Designing an antibody against a GPW-like baseplate protein

An isoleucine on a helix of the target lies among side chains from both chains of the starting antibody, giving the site a hydrophobic centre with charged and polar residues around it. The target is a putative phage-related baseplate assembly protein (GPW-like) from Campylobacterales, possibly a single domain of it, and the binder is an antibody Fv. All structures and binding effects here are computed rather than measured, and they may be mistaken.

Target sequence: MSYLITLEDSIKRILLTPLGTRVMLPTFGSKLHTLIDKRADQTWKLLFISYVYEALKKWEPRAKIRKAIPNIDAVSGEVTISLELESADANQIQKLEIVYASA

Starting design: VH: EVQLVESGGGLVQPGGSLRLSCAASGFTFSSYWMSWVRQAPGKGLEWVANIDPSGSSTYYLDSLKGRFTISRDNAKNSLYLQMNSLRAEDTAVYYCARLLDVNKDNDEPWGQGTLVTVSS VL: DIQMTQSPSSLSASVGDRVTITCRASQGIHKLVAWYQQKPGKAPKLLLYATYFLGSGVPSRFSGSGSGTDFTLTISSLQPEDFATYYCQQLYNGRWTFGQGTKVEIK

A model of the two together, with the target as the first chain:
Amino acid sequence: MSYLITLEDSIKRILLTPLGTRVMLPTFGSKLHTLIDKRADQTWKLLFISYVYEALKKWEPRAKIRKAIPNIDAVSGEVTISLELESADANQIQKLEIVYASA
Amino acid sequence: EVQLVESGGGLVQPGGSLRLSCAASGFTFSSYWMSWVRQAPGKGLEWVANIDPSGSSTYYLDSLKGRFTISRDNAKNSLYLQMNSLRAEDTAVYYCARLLDVNKDNDEPWGQGTLVTVSS
Amino acid sequence: DIQMTQSPSSLSASVGDRVTITCRASQGIHKLVAWYQQKPGKAPKLLLYATYFLGSGVPSRFSGSGSGTDFTLTISSLQPEDFATYYCQQLYNGRWTFGQGTKVEIK
């Protein structure tokens, strides 16, 4: 964790930044943007959580992900991500909710 | 507790038919994809068919298409496999499975299986 | 259909060993692989899904990696209860297929 950014803020930056959009660091971010205009079926959900894992494993090593759950609101189209993270002492689970795409 | 109990297996002659059933309890059956997977004695796992929650989308192993039909009755919490034109190579234990739904949990329960033997 | 080829077909190992099993898909399937453990006379048990995520109650000594066509299951320190047959499964196209299995035996 840097002194300038919390774990939650770091995770948000990584997941919300499309790959290739940082000129000086084009591998920073995630592939989640490739999924925005697709149907939210079971294949989509499996791809979504795998892309979350990949991005965080590369760019936020303090985030030990145990579980990731995508949720899309059928009415608003809002996409949220529920994350379960292993705490630093490994006996506690930290939960985060991240709005990926608001309606 | 989630339970899946298969029934309807047994001895059948080549060319015959059987209907397998899987009784589900302990969860909202109508919300999940369901699957049949089989395993011949001493062999590996072979996927047979999948069905979506409503019963409107079905998928089959290519070699079984036309002979086997997956269906469900959500009012009875039951999954079915109609097997026609049975052959010796269809001899296997048939498992019923509730497919993972990442929005609900990370569990994929399987039944204990029912043995189908196709022999003269 | 997409073929899943596991390697090795069998292996012998001792308690405490690091064990790696590989699975190759006949075409790209992104991250869409699952792994199962099966003991004799029992139904299979989900170990991993979407390459990385542990199934319910699965110990952290199991881990997965890979992308595209090449995937691995790793057991970091083999325990007595881990002697079983392991299967990979592709989840890509709604037409699931399994690998042929890898039997892990006591050395």

Residues are numbered sequentially along each chain, without an antibody numbering scheme. The central isoleucine is target Ile49, flanked by heavy-chain Val102 and light-chain Tyr49, Ala50 and Phe53. Light-chain His30, Leu32 and Leu91 cover the target's neighbouring Leu46 and Leu47. Heavy-chain Asp101 forms a salt bridge with target Lys45, and light-chain Lys31 forms one with target Glu54. Each variant is built on the current lead and compared with it, beginning with the starting design.

(1) Heavy-chain L100T+N103T is a poorer predicted binder. In CDR-H3, Asn103 hydrogen-bonds to target Lys45 and to the backbone of target Pro70. The shorter threonine rests against both residues but keeps neither bond. At position 100, where leucine only grazes target Gln42, threonine has a backbone hydrogen bond to it. The lost bonds may matter, but the effects of the two edits cannot be separated, and neither is kept.

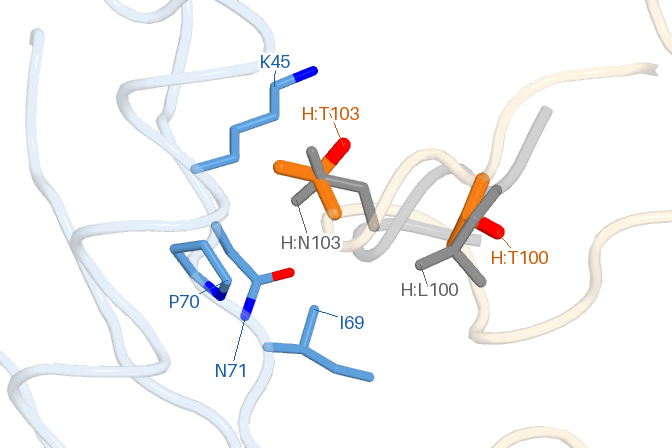
Heavy-chain N103T and L100T with target Lys45, Ile69, Pro70 and Asn71; in the close-ups, old side chains are gray, new ones orange and target residues blue. Dashes in these pictures mark polar contacts in a single prediction; the discussion ignores those that don't recur across predictions.

(2) Light-chain L91Y is expected to reduce affinity. This CDR-L3 position lies against target Leu46 with either side chain, so the contacts alone do not explain the loss. A rigid aromatic ring may fit the space less comfortably than leucine does. Leu91 stays.

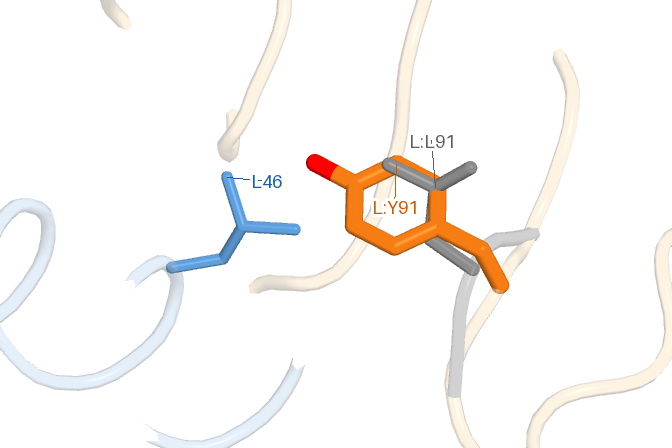
Light-chain L91Y beside target Leu46.

(3) Light-chain H30E+G94N is a better predicted binder and becomes the current lead. In CDR-L1, His30 simply leans on target Leu47. Glutamate preserves that contact while its carboxylate adds a salt bridge to the target's Lys31 and a hydrogen bond to target Tyr51. Position 94 has no lasting target contact as glycine or asparagine. Glu30 is therefore the likelier source of the gain, although an indirect effect of Asn94 on CDR-L3 remains possible. Both edits are carried forward.

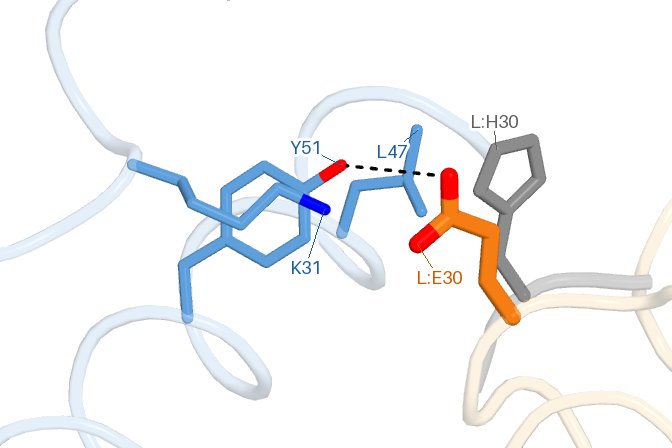
Light-chain H30E with target Lys31, Leu47 and Tyr51.

(4) Heavy-chain L100V with light-chain Y52D is expected to reduce affinity. In the current lead, heavy-chain Leu100 has a backbone hydrogen bond to target Gln42, which valine retains. Light-chain Tyr52, in CDR-L2, lies against target Tyr53, whereas the small, charged aspartate finds no stable partner. Light-chain Asn94 and Trp96 gain contacts with target Thr43 and Gln42, respectively, but heavy-chain Asn103 loses its bond to target Lys45, and light-chain Lys31 no longer nestles against target Ser50 and Glu54. Uncovering the target's ring is a plausible cost, though neither edit is isolated. Both are dropped.

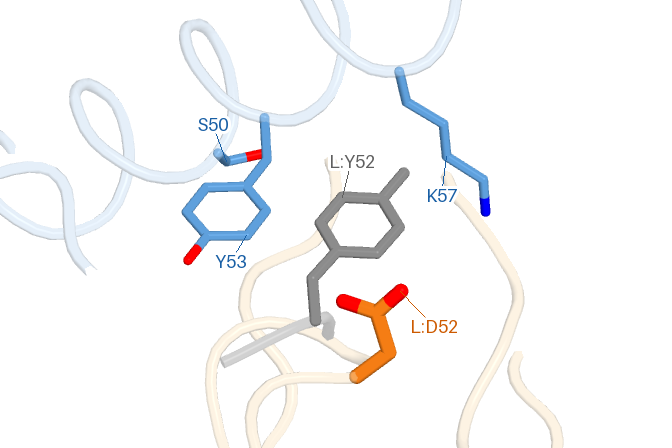
Light-chain Y52D with target Ser50, Tyr53 and Lys57.

(5) With light-chain L91M, predicted affinity is essentially unchanged, and the current lead stands. Methionine touches target Leu46 just as leucine does. Set beside the tyrosine result, this suggests that the position accepts a nonpolar chain of roughly leucine's size more readily than a ring.

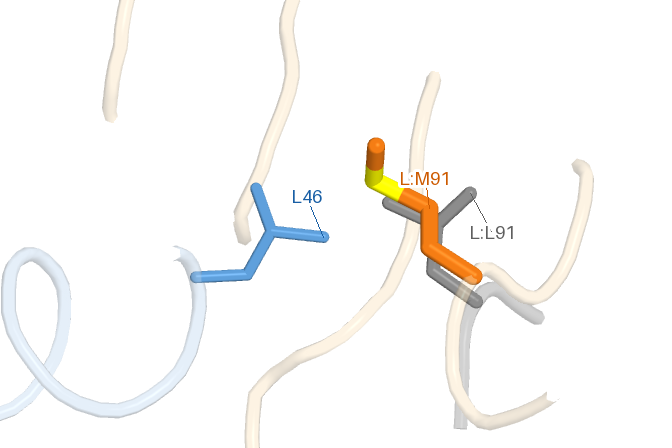
Light-chain L91M next to target Leu46.

(6) Light-chain Y52I is a comparable predicted binder and is not adopted. Isoleucine takes over the contact with target Tyr53, and elsewhere a salt bridge appears between heavy-chain Asp52 and target Arg39. An aromatic ring seems dispensable at light-chain position 52 when another side chain can cover the target's tyrosine.

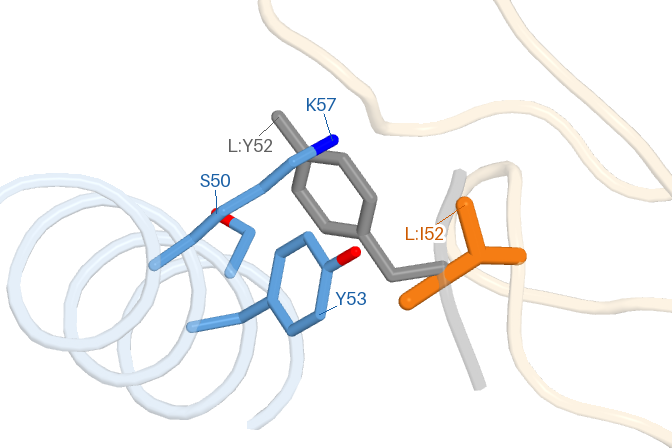
Light-chain Y52I with target Ser50, Tyr53 and Lys57.

(7) Heavy-chain N103V is expected to leave affinity about the same, so Asn103 stays. Valine gives up the hydrogen bonds to target Lys45 and Pro70 and instead makes nonpolar contact with those residues and Ile69. Light-chain Phe53 also loses touch with target Ile65, Lys67 and Ala68. Hydrophobic contact may compensate for the missing bonds, which cautions against blaming their loss alone for the result of variant 1.

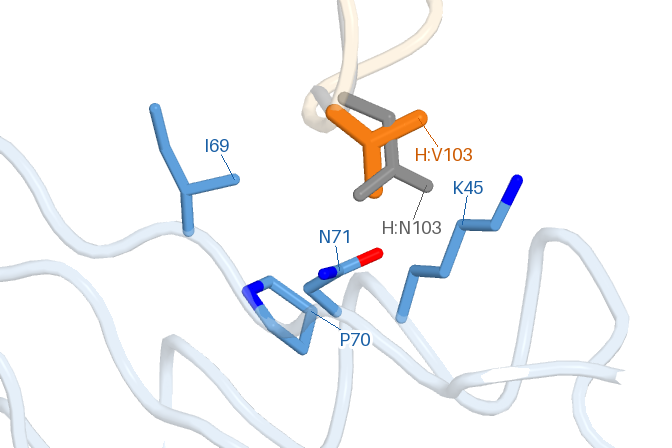
Heavy-chain N103V with target Lys45, Ile69, Pro70 and Asn71.

(8) Heavy-chain W33I with light-chain L32F is a much poorer predicted binder and is discarded. In the current lead, heavy-chain Trp33 only brushes target Gln42, while light-chain Leu32 sits against target Leu46 and Leu47. The variant cannot be placed reliably on the target, so it has no contacts to interpret. Phenylalanine might crowd the leucine patch, or removing the tryptophan might deprive the antibody's loops of support.

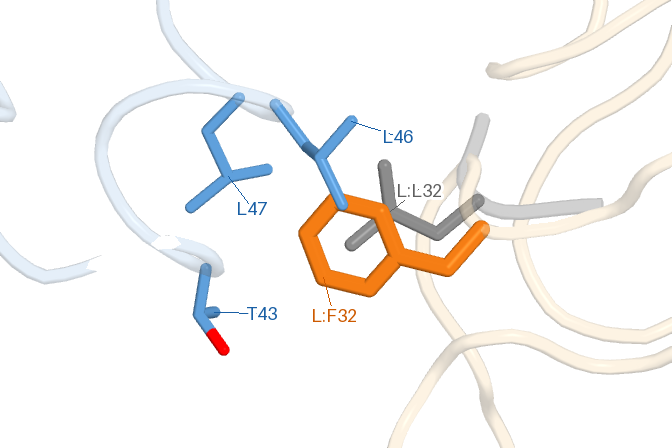
Light-chain L32F with target Thr43, Leu46 and Leu47.

(9) Heavy-chain L100I with light-chain F53S is expected to reduce affinity, and the pair is set aside. Heavy-chain position 100 keeps its backbone bond to target Gln42. Light-chain Phe53 spans target Ile49 and Tyr53 on the helix and reaches Ile65, Lys67 and Ala68 in and beside the adjacent strand; serine scarcely reaches even Ile49. Light-chain Tyr49 and Ala50 also come away from target Ile49, with Ala50 now meeting target Leu46. The ring seems to help hold this hydrophobic cluster together, though the heavy-chain edit could contribute to the loss.

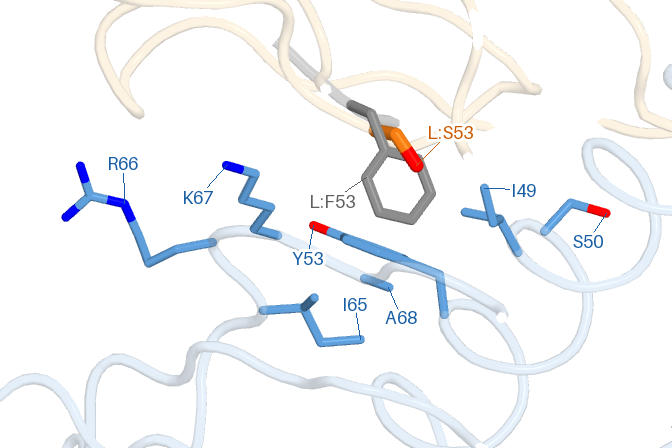
Light-chain F53S with target Ile49, Tyr53, Ile65, Lys67 and Ala68.

(10) Pairing heavy-chain L100I with light-chain L91F gives a poorer predicted binder, and the current lead is retained. The backbone bond to target Gln42 and the contact with target Leu46 both persist, so no lost contact accounts for the result. It does agree with L91Y: if light-chain position 91 is responsible, the trouble probably lies in the ring's bulk, since phenylalanine has no hydroxyl.

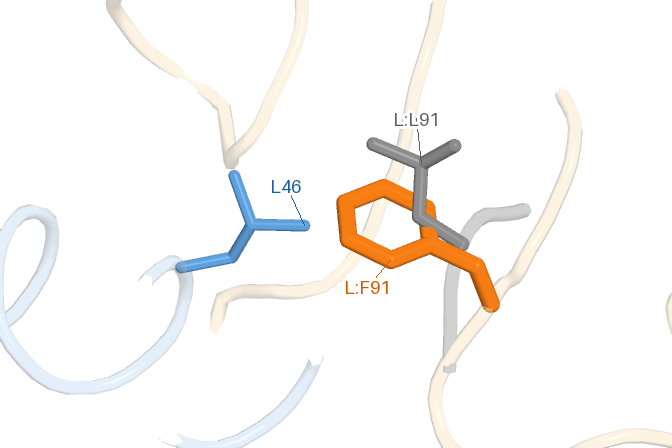
Light-chain L91F beside target Leu46.

(11) Heavy-chain L99M makes no appreciable difference to predicted affinity and is not kept. Leu99, in CDR-H3, has only a glancing contact with target Gln42, and methionine has no consistent contact at all. Exchanging similar nonpolar side chains at the margin of the interface apparently matters little.

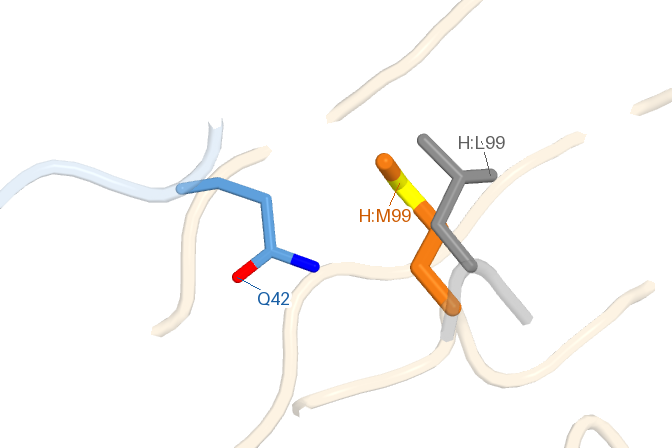
Heavy-chain L99M near target Gln42.

(12) Light-chain K31E+F53K is expected to reduce affinity sharply and is dropped. No dependable bound arrangement emerges, so any explanation rests on the current lead's structure. Glutamate would put a negative charge beside target Glu54, where lysine forms a salt bridge. Lysine at position 53 would replace a hydrophobic ring with a positive charge near target Ile49 and Lys67. Either change could be damaging.

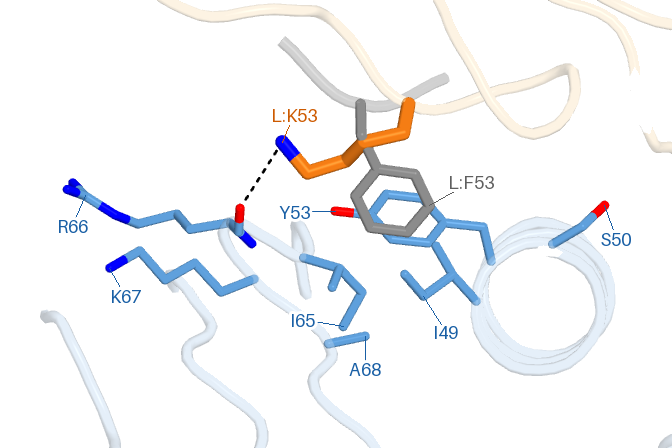
Light-chain F53K with target Ile49, Tyr53, Ile65, Arg66, Lys67 and Ala68.

(13) Light-chain Y52R+F53I is a poorer predicted binder, and neither edit is carried forward. Where Tyr52 meets target Tyr53, arginine lies against target Lys57, bringing like charges together. Ile53 keeps only target Tyr53 from the broad surface that phenylalanine covers. Light-chain Tyr49 and Ala50 again lose target Ile49, and light-chain Lys31 loses its salt bridge, while heavy-chain Asn103 gains contact with target Ile69. Both repulsion and a loosened hydrophobic cluster are possible causes.

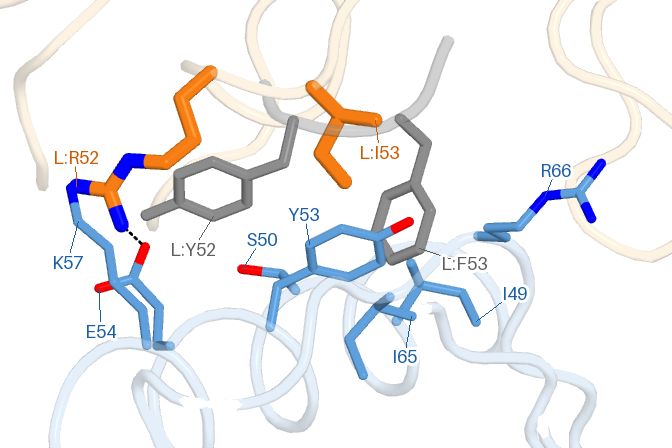
Light-chain F53I and Y52R with target Ile49, Tyr53, Glu54 and Lys57.

(14) Light-chain Y52R alone is a similar predicted binder to the current lead, which stays in place. Here arginine lies along target Tyr53, as tyrosine does, and also hydrogen-bonds to it. Its tolerance points to F53I, alone or in combination, as the problem in variant 13. Light-chain Phe53 loses target Ile65, Lys67 and Ala68 with no net penalty, as in variant 7, suggesting that its contacts on the helix matter more.

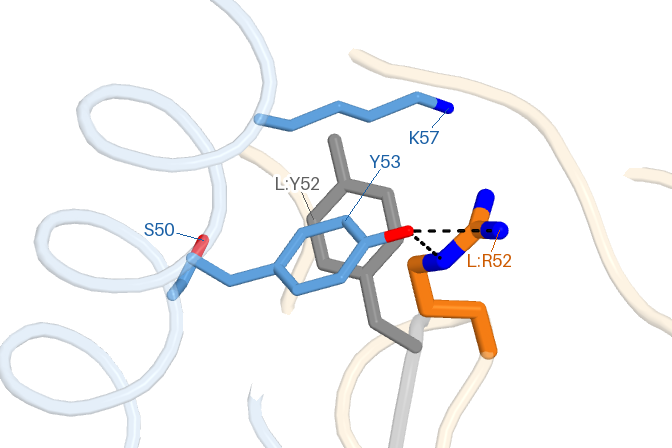
Light-chain Y52R with target Ser50, Tyr53 and Lys57.

(15) Heavy-chain L100I alone is expected neither to enhance nor to reduce affinity noticeably, and Leu100 stays. The hydrogen bond to target Gln42 uses the backbone, so either side chain can support it. This variant helps interpret variants 9 and 10, whose losses now most likely come from light-chain F53S and L91F, respectively.

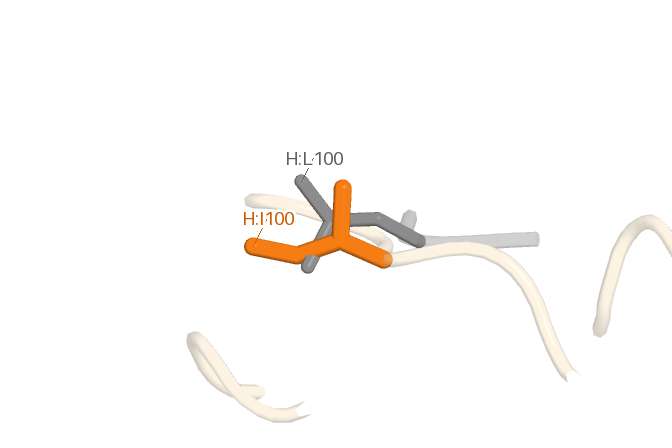
Heavy-chain L100I, with no target residue near enough to be drawn.

(16) Heavy-chain N103M with light-chain E30W is a far poorer predicted binder and is not retained. Its position on the target is too uncertain for contacts to be read. Methionine cannot reproduce heavy-chain Asn103's bonds to target Lys45 and Pro70, and tryptophan replaces the carboxylate that engages target Lys31 and Tyr51 with a bulky ring. The tolerance of valine at heavy-chain position 103 casts more suspicion on E30W, but the longer methionine may also fit badly.

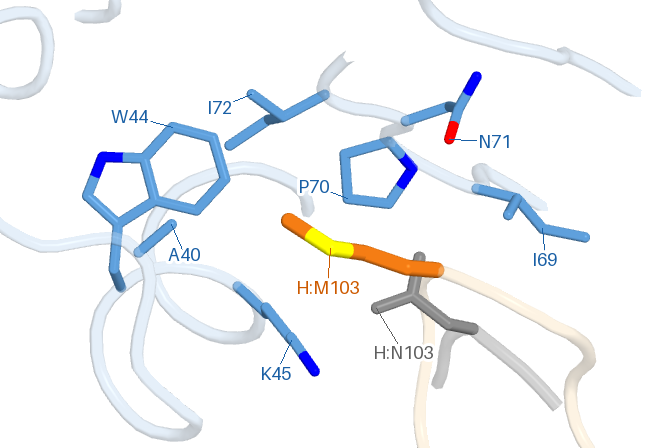
Heavy-chain N103M with target Trp44, Lys45, Ile69, Pro70 and Asn71.

(17) Light-chain Y49S+F53S is expected to reduce affinity greatly, and the current lead stands. Framework residue Tyr49 and CDR-L2 residue Phe53 both press against target Ile49. With small, polar serines in their places, no trustworthy complex is obtained. The loss exceeds that of variant 9, where Tyr49 remains, consistent with the two rings sharing the work of burying the target's isoleucine.

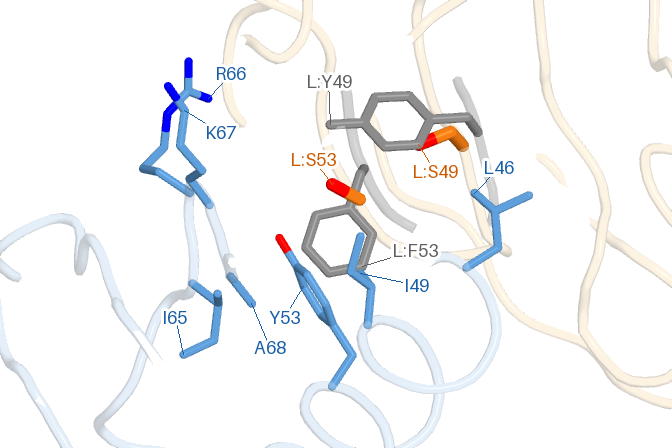
Light-chain F53S and Y49S with target Leu46, Ile49, Tyr53 and Ala68.

(18) Light-chain K31S is expected to enhance affinity and becomes the current lead. Lysine lies across target Ser50 and Glu54 and forms a salt bridge with the latter. Serine hydrogen-bonds to Glu54 instead, and light-chain Tyr52 gains its own hydrogen bond to that glutamate. A plausible reading is that the short side chain makes room for the tyrosine and avoids the cost of immobilizing a long, flexible lysine. A salt bridge is not automatically the best use of a charged target residue.

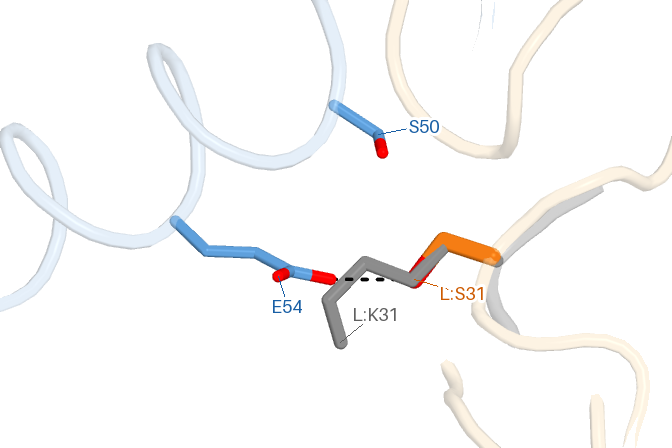
Light-chain K31S with target Ser50 and Glu54.

The best design overall is variant 18, which carries light-chain H30E+K31S+G94N and the original heavy chain. It is a much better predicted binder than the starting design, although its modelled interface is only moderately certain.

Final design: VH: EVQLVESGGGLVQPGGSLRLSCAASGFTFSSYWMSWVRQAPGKGLEWVANIDPSGSSTYYLDSLKGRFTISRDNAKNSLYLQMNSLRAEDTAVYYCARLLDVNKDNDEPWGQGTLVTVSS VL: DIQMTQSPSSLSASVGDRVTITCRASQGIESLVAWYQQKPGKAPKLLLYATYFLGSGVPSRFSGSGSGTDFTLTISSLQPEDFATYYCQQLYNNRWTFGQGTKVEIK

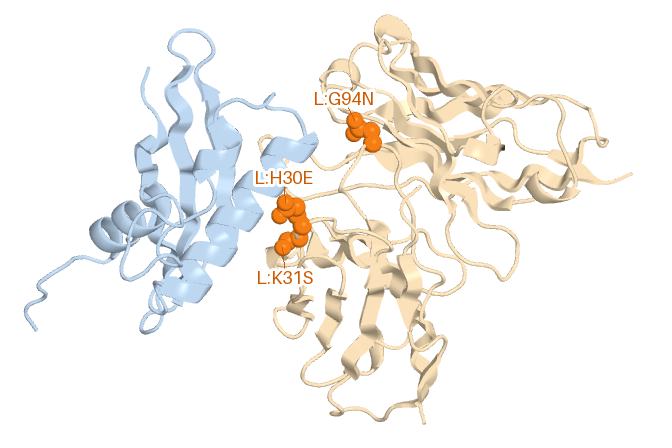
The whole final complex, with the target pale blue, the binder pale orange and side chains that differ from the start as orange spheres.

For this target, the predictions favor a hydrophobic centre with well-placed polar partners at its edges. Around target Ile49, they favor keeping the rings of light-chain Tyr49 and Phe53, with Ala50 alongside. Target Leu46 and Leu47 are best served, among the variants tried, by moderately sized nonpolar side chains: leucine at light-chain position 32, and leucine or methionine at 91. Light-chain position 52 can cover target Tyr53 with tyrosine, isoleucine or arginine.

At the edges, the predictions favor glutamate at light-chain position 30, facing target Lys31 and Tyr51, and serine at 31, sharing target Glu54 with light-chain Tyr52. Heavy-chain Asp101 and Val102 engage target Lys45, though neither is tested by an edit, and heavy-chain position 103 accepts asparagine or valine.

The predictions argue against aromatic rings at light-chain position 91 and against giving up the ring at 53. Aspartate at light-chain 52, glutamate at 31, tryptophan at 30 and phenylalanine at 32 also look like choices to avoid, with less certainty because each appears only alongside another edit.